# Variants of a minibinder against DnrN

The target is the iron-sulfur cluster repair protein DnrN from Neisseriaceae.

Target sequence: MIDHELWQNASDSDIIDHILPRYHDTHRRQLDELIPLAEKVAGVHAGKFPAEMVPLLHTIQGELLSHMMKEERILFPMLKQGAGRAAAMPVRMMMHEHTEHDAAIERLLEITDNLQAPADACRSWQQLYSLAQELVDDLRDHIDLEDNILFARVLA

Starting binder sequence: QNLDDYEVYLFSAPAEYEKDYSDAGAEYYYEVMFANKDGKILGVYFAVDKDGNAKVYVLDKNGTWKLVEKVKGLKKKDIKKVAKEALKKVQ

Predicted starting complex, target first:
Amino acid sequence: MIDHELWQNASDSDIIDHILPRYHDTHRRQLDELIPLAEKVAGVHAGKFPAEMVPLLHTIQGELLSHMMKEERILFPMLKQGAGRAAAMPVRMMMHEHTEHDAAIERLLEITDNLQAPADACRSWQQLYSLAQELVDDLRDHIDLEDNILFARVLA
Amino acid sequence: QNLDDYEVYLFSAPAEYEKDYSDAGAEYYYEVMFANKDGKILGVYFAVDKDGNAKVYVLDKNGTWKLVEKVKGLKKKDIKKVAKEALKKVQ
Repeated sequence: MIDHELWQNASDSDIIDHILPRYHDTHRRQLDELIPLAEKVAGVHAGKFPAEMVPLLHTIQGELLSHMMKEERILFPMLKQGAGRAAAMPVRMMMHEHTEHDAAIERLLEITDNLQAPADACRSWQQLYSLAQELVDDLRDHIDLEDNILFARVLA
Repeated sequence: QNLDDYEVYLFSAPAEYEKDYSDAGAEYYYEVMFANKDGKILGVYFAVDKDGNAKVYVLDKNGTWKLVEKVKGLKKKDIKKVAKEALKKVQ
């Protein structure tokens, strides 16, 4: 849960310096762990485990990595330099990509019954859904901080 | 300047998310952004209408988008090439 009062008073540079380790680096590690674990669980539990989860996680990884690279290489440097209106176009395009990330989260929750493992799920399956829940929660907080605080300032 | 040293990033969005943009009649926006290792940023954006006709803008040194070209029948595969050509016109 994002503390909106805290971050509303922070500079763009301070927000960006928080986002990079807390969310961007974290999501890279989360997906690097999730995907092999999901492949293991899917292989062991073929026919019971949601078949769509592994390809969905690969899609999420590729799209999120590309998205974060655009922020790291283009948008965040512009914001740190005080780009003003020149940043508005990239900001709106990144916010559009956030709606696609939201849709991917909704799909992930749908195919996994809100990340509720069956009562007889093995420990790896339970661990997989626990880690996926962390990614979902972190990604929602990440988008909230970017859309509603950092990017909102650019568009105001 | 030498664009070979720049990483190139394509941004895109349908115009309905960008209704605050000043280009009436646009159906889709593309933006090609260039970044080198020293943190220099160059930018080109495209406001594309329903017929594929585009207004092409270059980011100037003051952070202002300057219209430099209009292109008919713009295809997505050519966007990066057209962006590089537009940057050369303002060099």

Every structure and binding outcome described here is computed rather than measured.

## 1. E18P, Y21L, A35F

Where E18P, Y21L and A35F are made together, the binder's predicted affinity slips. In the starting binder, loop residue E18 forms a salt bridge with target R92, Y21 rests on target M89, and A35 on strand 2 grazes target R73 and I74. The variant cannot be placed reliably on the target, so its contacts offer no explanation, and no single change can be blamed. All three are dropped.

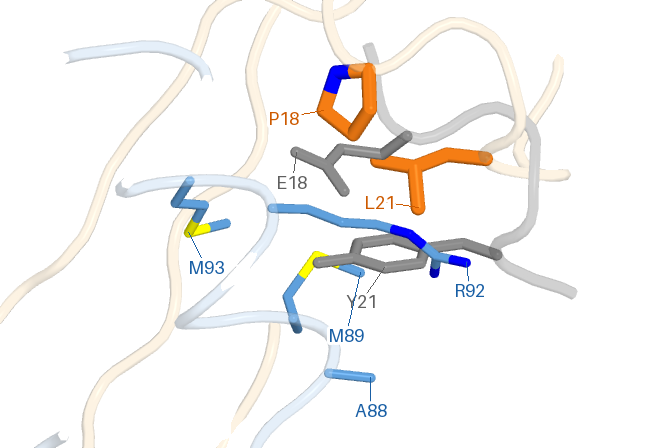
Y21L and E18P near target M89, R92 and M93, with old side chains in gray, new ones in orange and target residues in blue. The close-ups each come from a single predicted structure, whose polar contacts are dashed; the text follows the consensus of the predictions, so the two can differ.

## 2. F11R

Taken on its own, F11R is predicted to disfavor binding. From strand 1 of the binder, F11 lies against target K70, I74, P90, M93 and M94, a largely nonpolar helical surface. With arginine, the binding geometry becomes uncertain. A likely reason is that a charged group is costly to bury among these side chains. F11 stays.

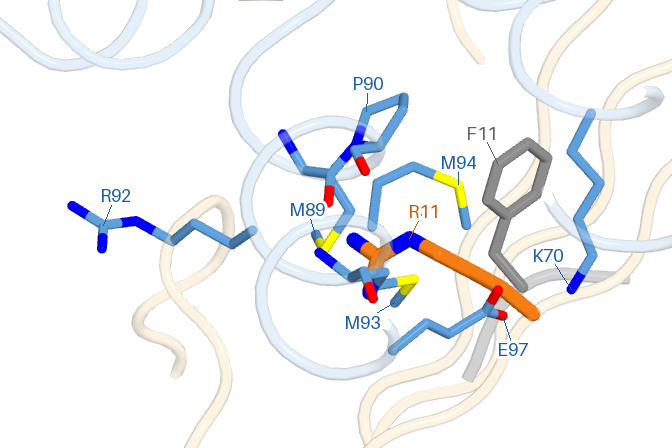
F11R, with the variant laid onto the earlier design's pose, near target K70, P90, M93 and M94.

## 3. A13W

Modeling suggests that, upon A13W, the binder loses affinity for the target. The methyl group of binder A13, on strand 1, sits against target M93 and H96. The tryptophan variant yields no trustworthy arrangement of the two chains, plausibly because an indole needs more room than this spot offers. A13 is kept.

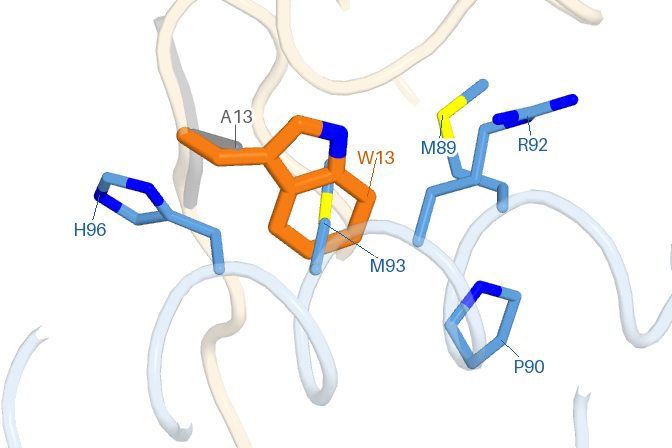
A13W, with the variant laid onto the earlier design's pose, near target R92, M93 and H96.

## 4. P14T

Where P14T is made, predicted affinity is preserved. Binder P14, on strand 1, leans on target H96, whereas threonine makes no lasting contact. The proline's contact therefore seems to contribute little. The starting binder remains the best design so far.

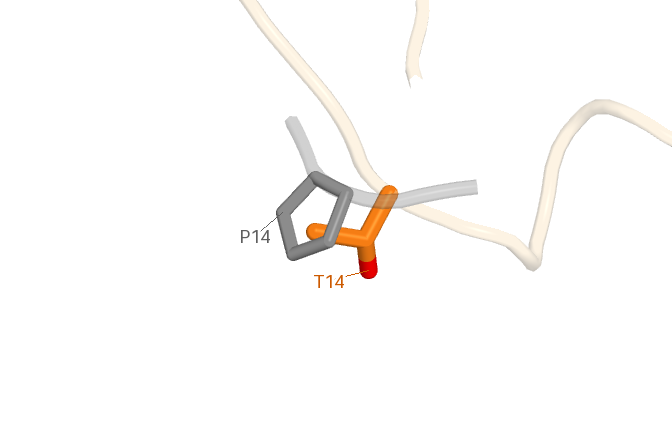
P14T, with the old binder laid onto the new pose and no target residue close enough to draw.

## 5. E7Q

By itself, E7Q appears to disfavor binding in the model. Binder E7, on strand 1, forms a salt bridge with target R73. Glutamine has a similar size but no charge. Because the variant's placement is uncertain, the contacts cannot show whether the missing charge pair causes the decline. E7 stays.

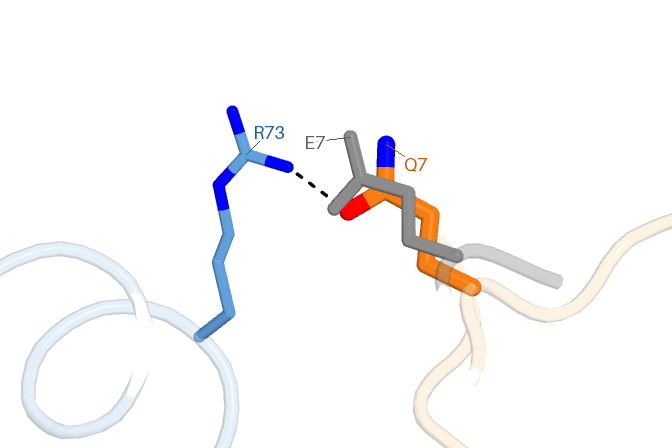
E7Q beside target R73.

## 6. E7L, D20P, Y45T

Modeling suggests that, upon E7L, D20P and Y45T, the binder retains its affinity. Binder L7 only brushes target R73, loop residue P20 gives up the aspartate's salt bridge to target R92, and T45 on strand 3 loses the tyrosine's contact with target M89.

These interactions seem dispensable, at least in this combination. Since leucine also removes the charge at position 7, charge loss alone is a poor explanation for E7Q. None of the changes is carried forward.

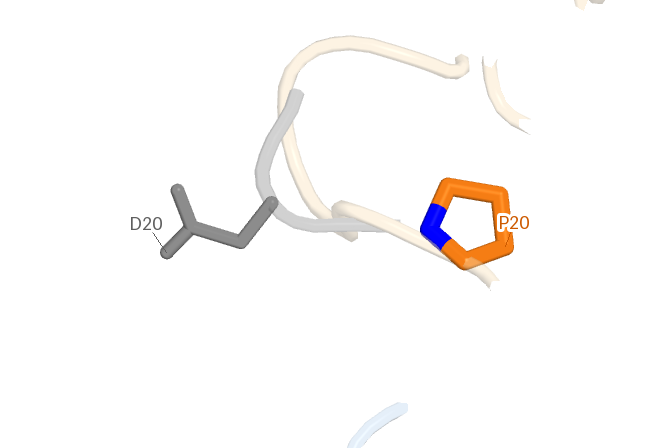
D20P, with the old binder laid onto the new pose and no target residue near enough to draw.

## 7. E18F

Taken on its own, E18F is predicted to favor binding strongly. In the binder's loop, E18 lies along target R92 and pairs with its charge. F18 gives up the salt bridge but stays against target R92 and also reaches target M89 and M93. Elsewhere, binder F11 loses contact with target P90.

An aromatic ring covering two methionines and the arginine's flank probably gains more than an exposed charge pair provides. This becomes the best design so far.

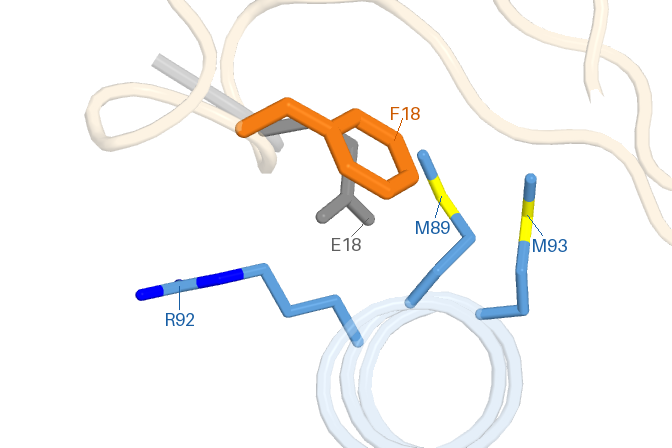
E18F among target M89, R92 and M93.

## 8. W65V

Where W65V is added, the modeled affinity holds steady. Binder W65, on strand 5, only skims target R85, A86 and M89, and valine has no consistent partner. Other contacts shift both ways: binder A13 and E31 gain target M93, for example, while binder L59 leaves target A86. The large ring seems to add little in this design, and the change is not adopted.

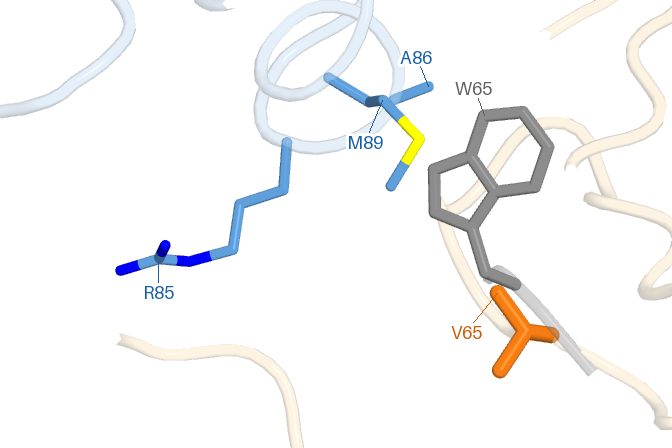
W65V near target R85, A86 and M89.

## 9. A13I

Modeling suggests that, upon A13I, the binder loses a great deal of affinity. In the best design so far, binder A13 touches target H96, but isoleucine meets target R92 instead. Hydrogen bonds involving the backbone also disappear, from binder L10, Y17 and Y21 to target K70, R92 and M89, respectively.

Such scattered losses suggest that the branched side chain props the surfaces apart. As with A13W, there seems to be little room here. Alanine stays.

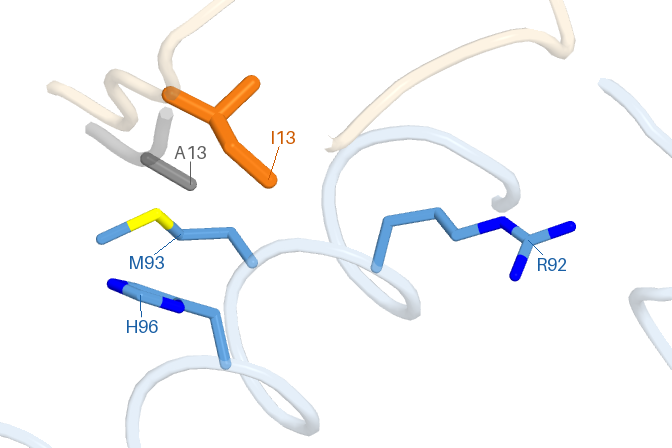
A13I near target R92, M93 and H96.

## 10. Y17F, A35T, T64D

Where Y17F, A35T and T64D are made, predicted affinity climbs. Binder loop residue F17 keeps the tyrosine's backbone hydrogen bond to target R92 and its contacts with target H96 and T99. Binder T35 settles against target R73 and I74, which alanine hardly reaches. On strand 5, binder D64 forms a salt bridge with target R85, where threonine has no stable contact.

The fuller packing and the new charge pair are both plausible contributors, but no change is tested alone. All three enter the best design so far.

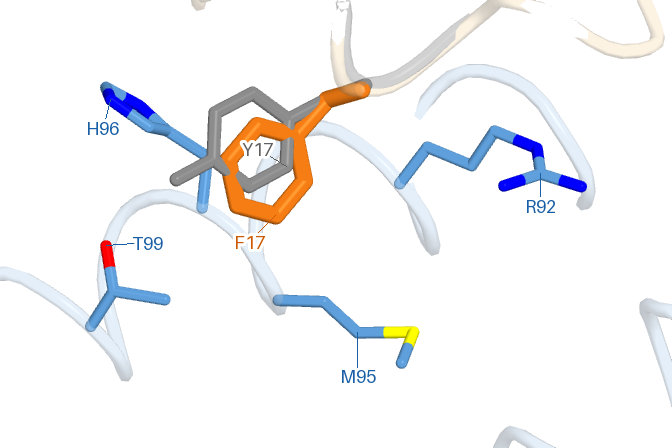
Y17F alongside target R92, M95, H96 and T99.

## 11. S12G, K40E, Y45V

Taken together, S12G, K40E and Y45V appear binding-neutral in the model. Binder position 12, on strand 1, stays at the fringe of target M93 and H96. On strand 3, binder position 40 has no regular partner with either charge, and V45 still meets target M89. Little changes at these sites, which may explain the outcome despite some reshuffling around target P90 and M93. The set is not kept.

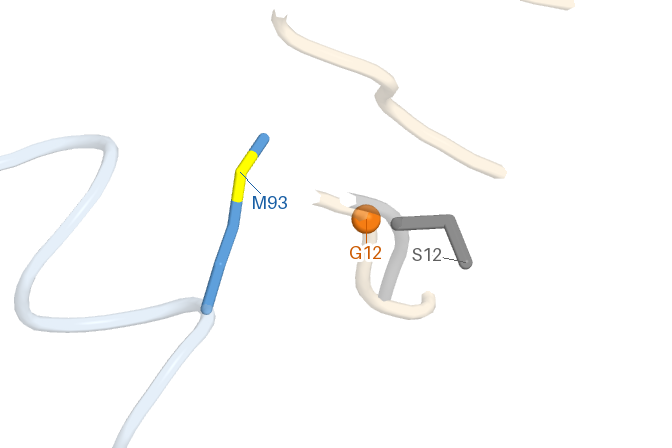
S12G beside target M93.

## 12. Y45A

Modeling suggests that, upon Y45A, the binder keeps its affinity. Alanine still contacts target M89, as tyrosine does, and binder A13 gains contact with target M93. In line with the threonine and valine variants, this implies that binder position 45 does not need a ring. With no clear gain, Y45 stays.

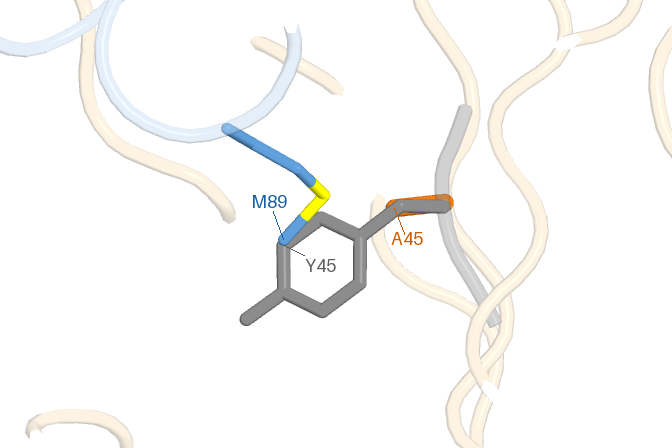
Y45A beside target M89.

## 13. F17D, Y21D, E31V

Where F17D, Y21D and E31V are made, computed affinity is about the same. Binder D17 loses the contacts with target H96 and T99 and the backbone hydrogen bond to target R92, and binder D21 also lets go of that arginine. On strand 2, binder V31 meets target M93 in place of M89 and P90, while binder F11 regains target P90.

A gain at position 31 may offset losses in the loop, or those loop contacts may matter little. This design cannot separate the two readings and is set aside.

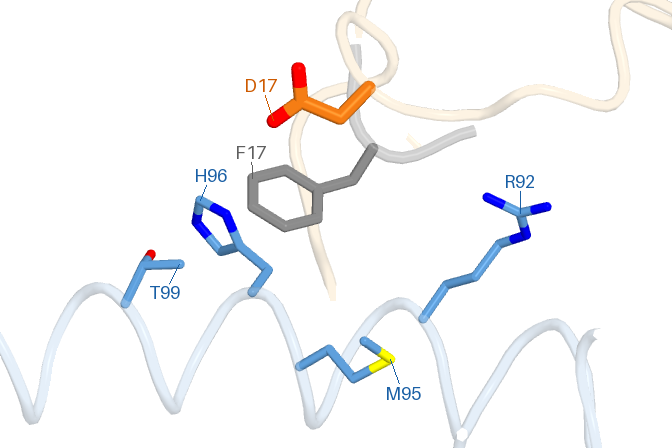
F17D near target R92, M95, H96 and T99.

## 14. E31A

Taken on its own, E31A is predicted to favor binding. Binder E31 presses against target M89 and P90, whereas alanine contacts target M93. Binder F11 regains target P90, binder A13 regains target M93, and binder N62 adds a backbone hydrogen bond to target R85. Binder Y29 loses target M89.

Removing a carboxylate from a nonpolar patch probably lowers the cost of burial and lets its neighbors settle, which would also fit an offsetting benefit from E31V. E31A joins the best design so far.

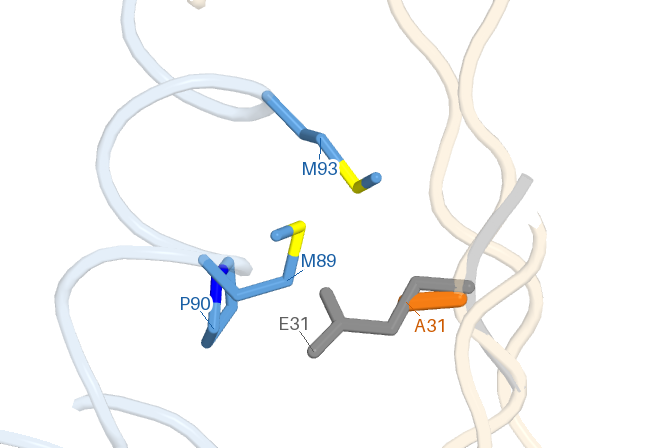
E31A near target M89, P90 and M93.

## 15. Y9F, T35V, Y45A

Modeling suggests that, upon Y9F, T35V and Y45A, affinity is essentially unchanged. On strand 1, binder F9 covers target M69, K70, R73 and I74 just as tyrosine does. Binder V35 keeps target I74 but loses R73, and binder A45 still touches target M89. The hydroxyl groups removed from these binder positions therefore seem unnecessary. The changes are not carried forward.

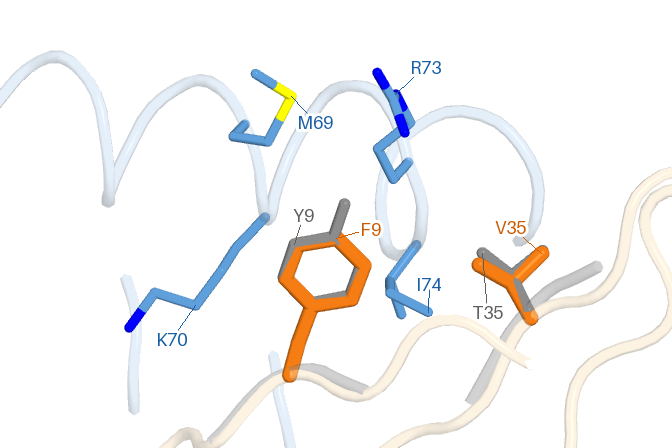
Y9F and T35V near target M69, K70, R73 and I74.

## 16. F18Y, N62Q, G63A

Where F18Y, N62Q and G63A are made, predicted affinity is maintained. Binder Y18 keeps the ring's contacts with target M89, R92 and M93 and adds a hydrogen bond to the backbone of M89. Binder loop residue Q62 loses the backbone hydrogen bond to target R85. Binder A63, like glycine, makes only glancing contact, and binder L59 leaves target A86.

Gains and losses may cancel, and either ring seems acceptable at position 18. The best design so far stands.

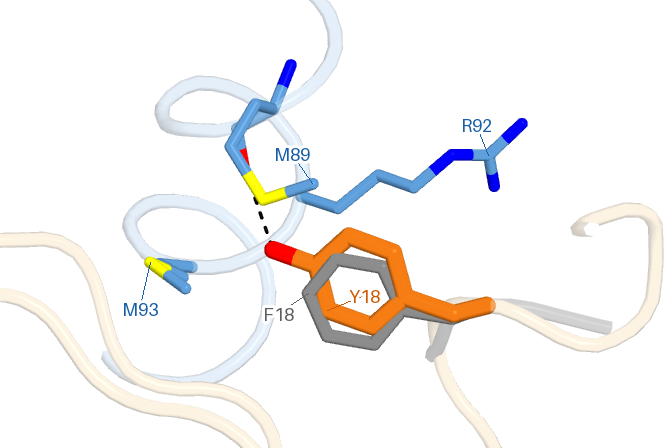
F18Y among target M89, R92 and M93.

## 17. Y9G, M33L, G63F

Taken together, Y9G, M33L and G63F are predicted to disfavor binding. Binder G9 retains only a faint touch on target I74 from the tyrosine's broad footprint. Also gone are binder E7's salt bridge to target R73, binder I41's contact with target I74, and binder F17's backbone hydrogen bond to target R92. In return, binder L33 adds target P90 to its contacts with I74 and M78, and binder F63 lies against target A83, R85 and A86.

Losing the ring at position 9 is a plausible cause, though no variant isolates it. All three changes are dropped.

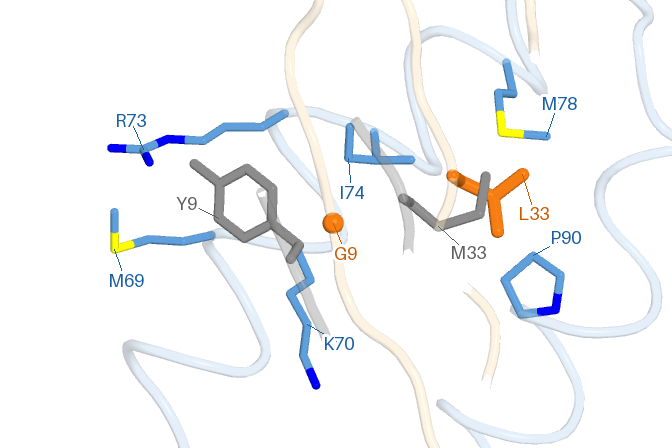
M33L and Y9G near target M69, K70, R73, I74, M78 and P90.

## The best design and what the predictions favor

Design 14 is the best overall and is predicted to bind far better than the start. It carries Y17F, E18F, E31A, A35T and T64D.

Final binder sequence: QNLDDYEVYLFSAPAEFFKDYSDAGAEYYYAVMFTNKDGKILGVYFAVDKDGNAKVYVLDKNGDWKLVEKVKGLKKKDIKKVAKEALKKVQ

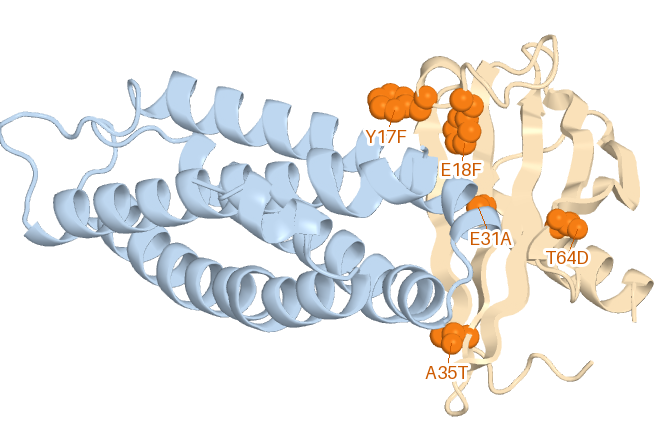
The whole final complex, with the target in pale blue, the binder in pale orange and side chains that differ from the start as orange spheres.

The predictions favor nonpolar coverage of the target's methionine-rich helical surface. The clearest preference is an aromatic ring at binder position 18, spanning target M89, R92 and M93. Binder F11 covers target I74, P90, M93 and M94, and tyrosine or phenylalanine at binder position 9 extends the coverage to target M69 and R73. Binder positions 13 and 31, both against target M93, do best with alanine.

Around this core, the models favor binder F17, T35 and D64 as a set, with the aspartate pairing with target R85. Binder positions 14, 45 and 65 tolerate the replacements tried, and the evidence at position 7 is mixed.

On the binder, the predictions argue against bulk at position 13, against charged side chains at 11, 18 and 31, and, less certainly, against removing the ring at 9.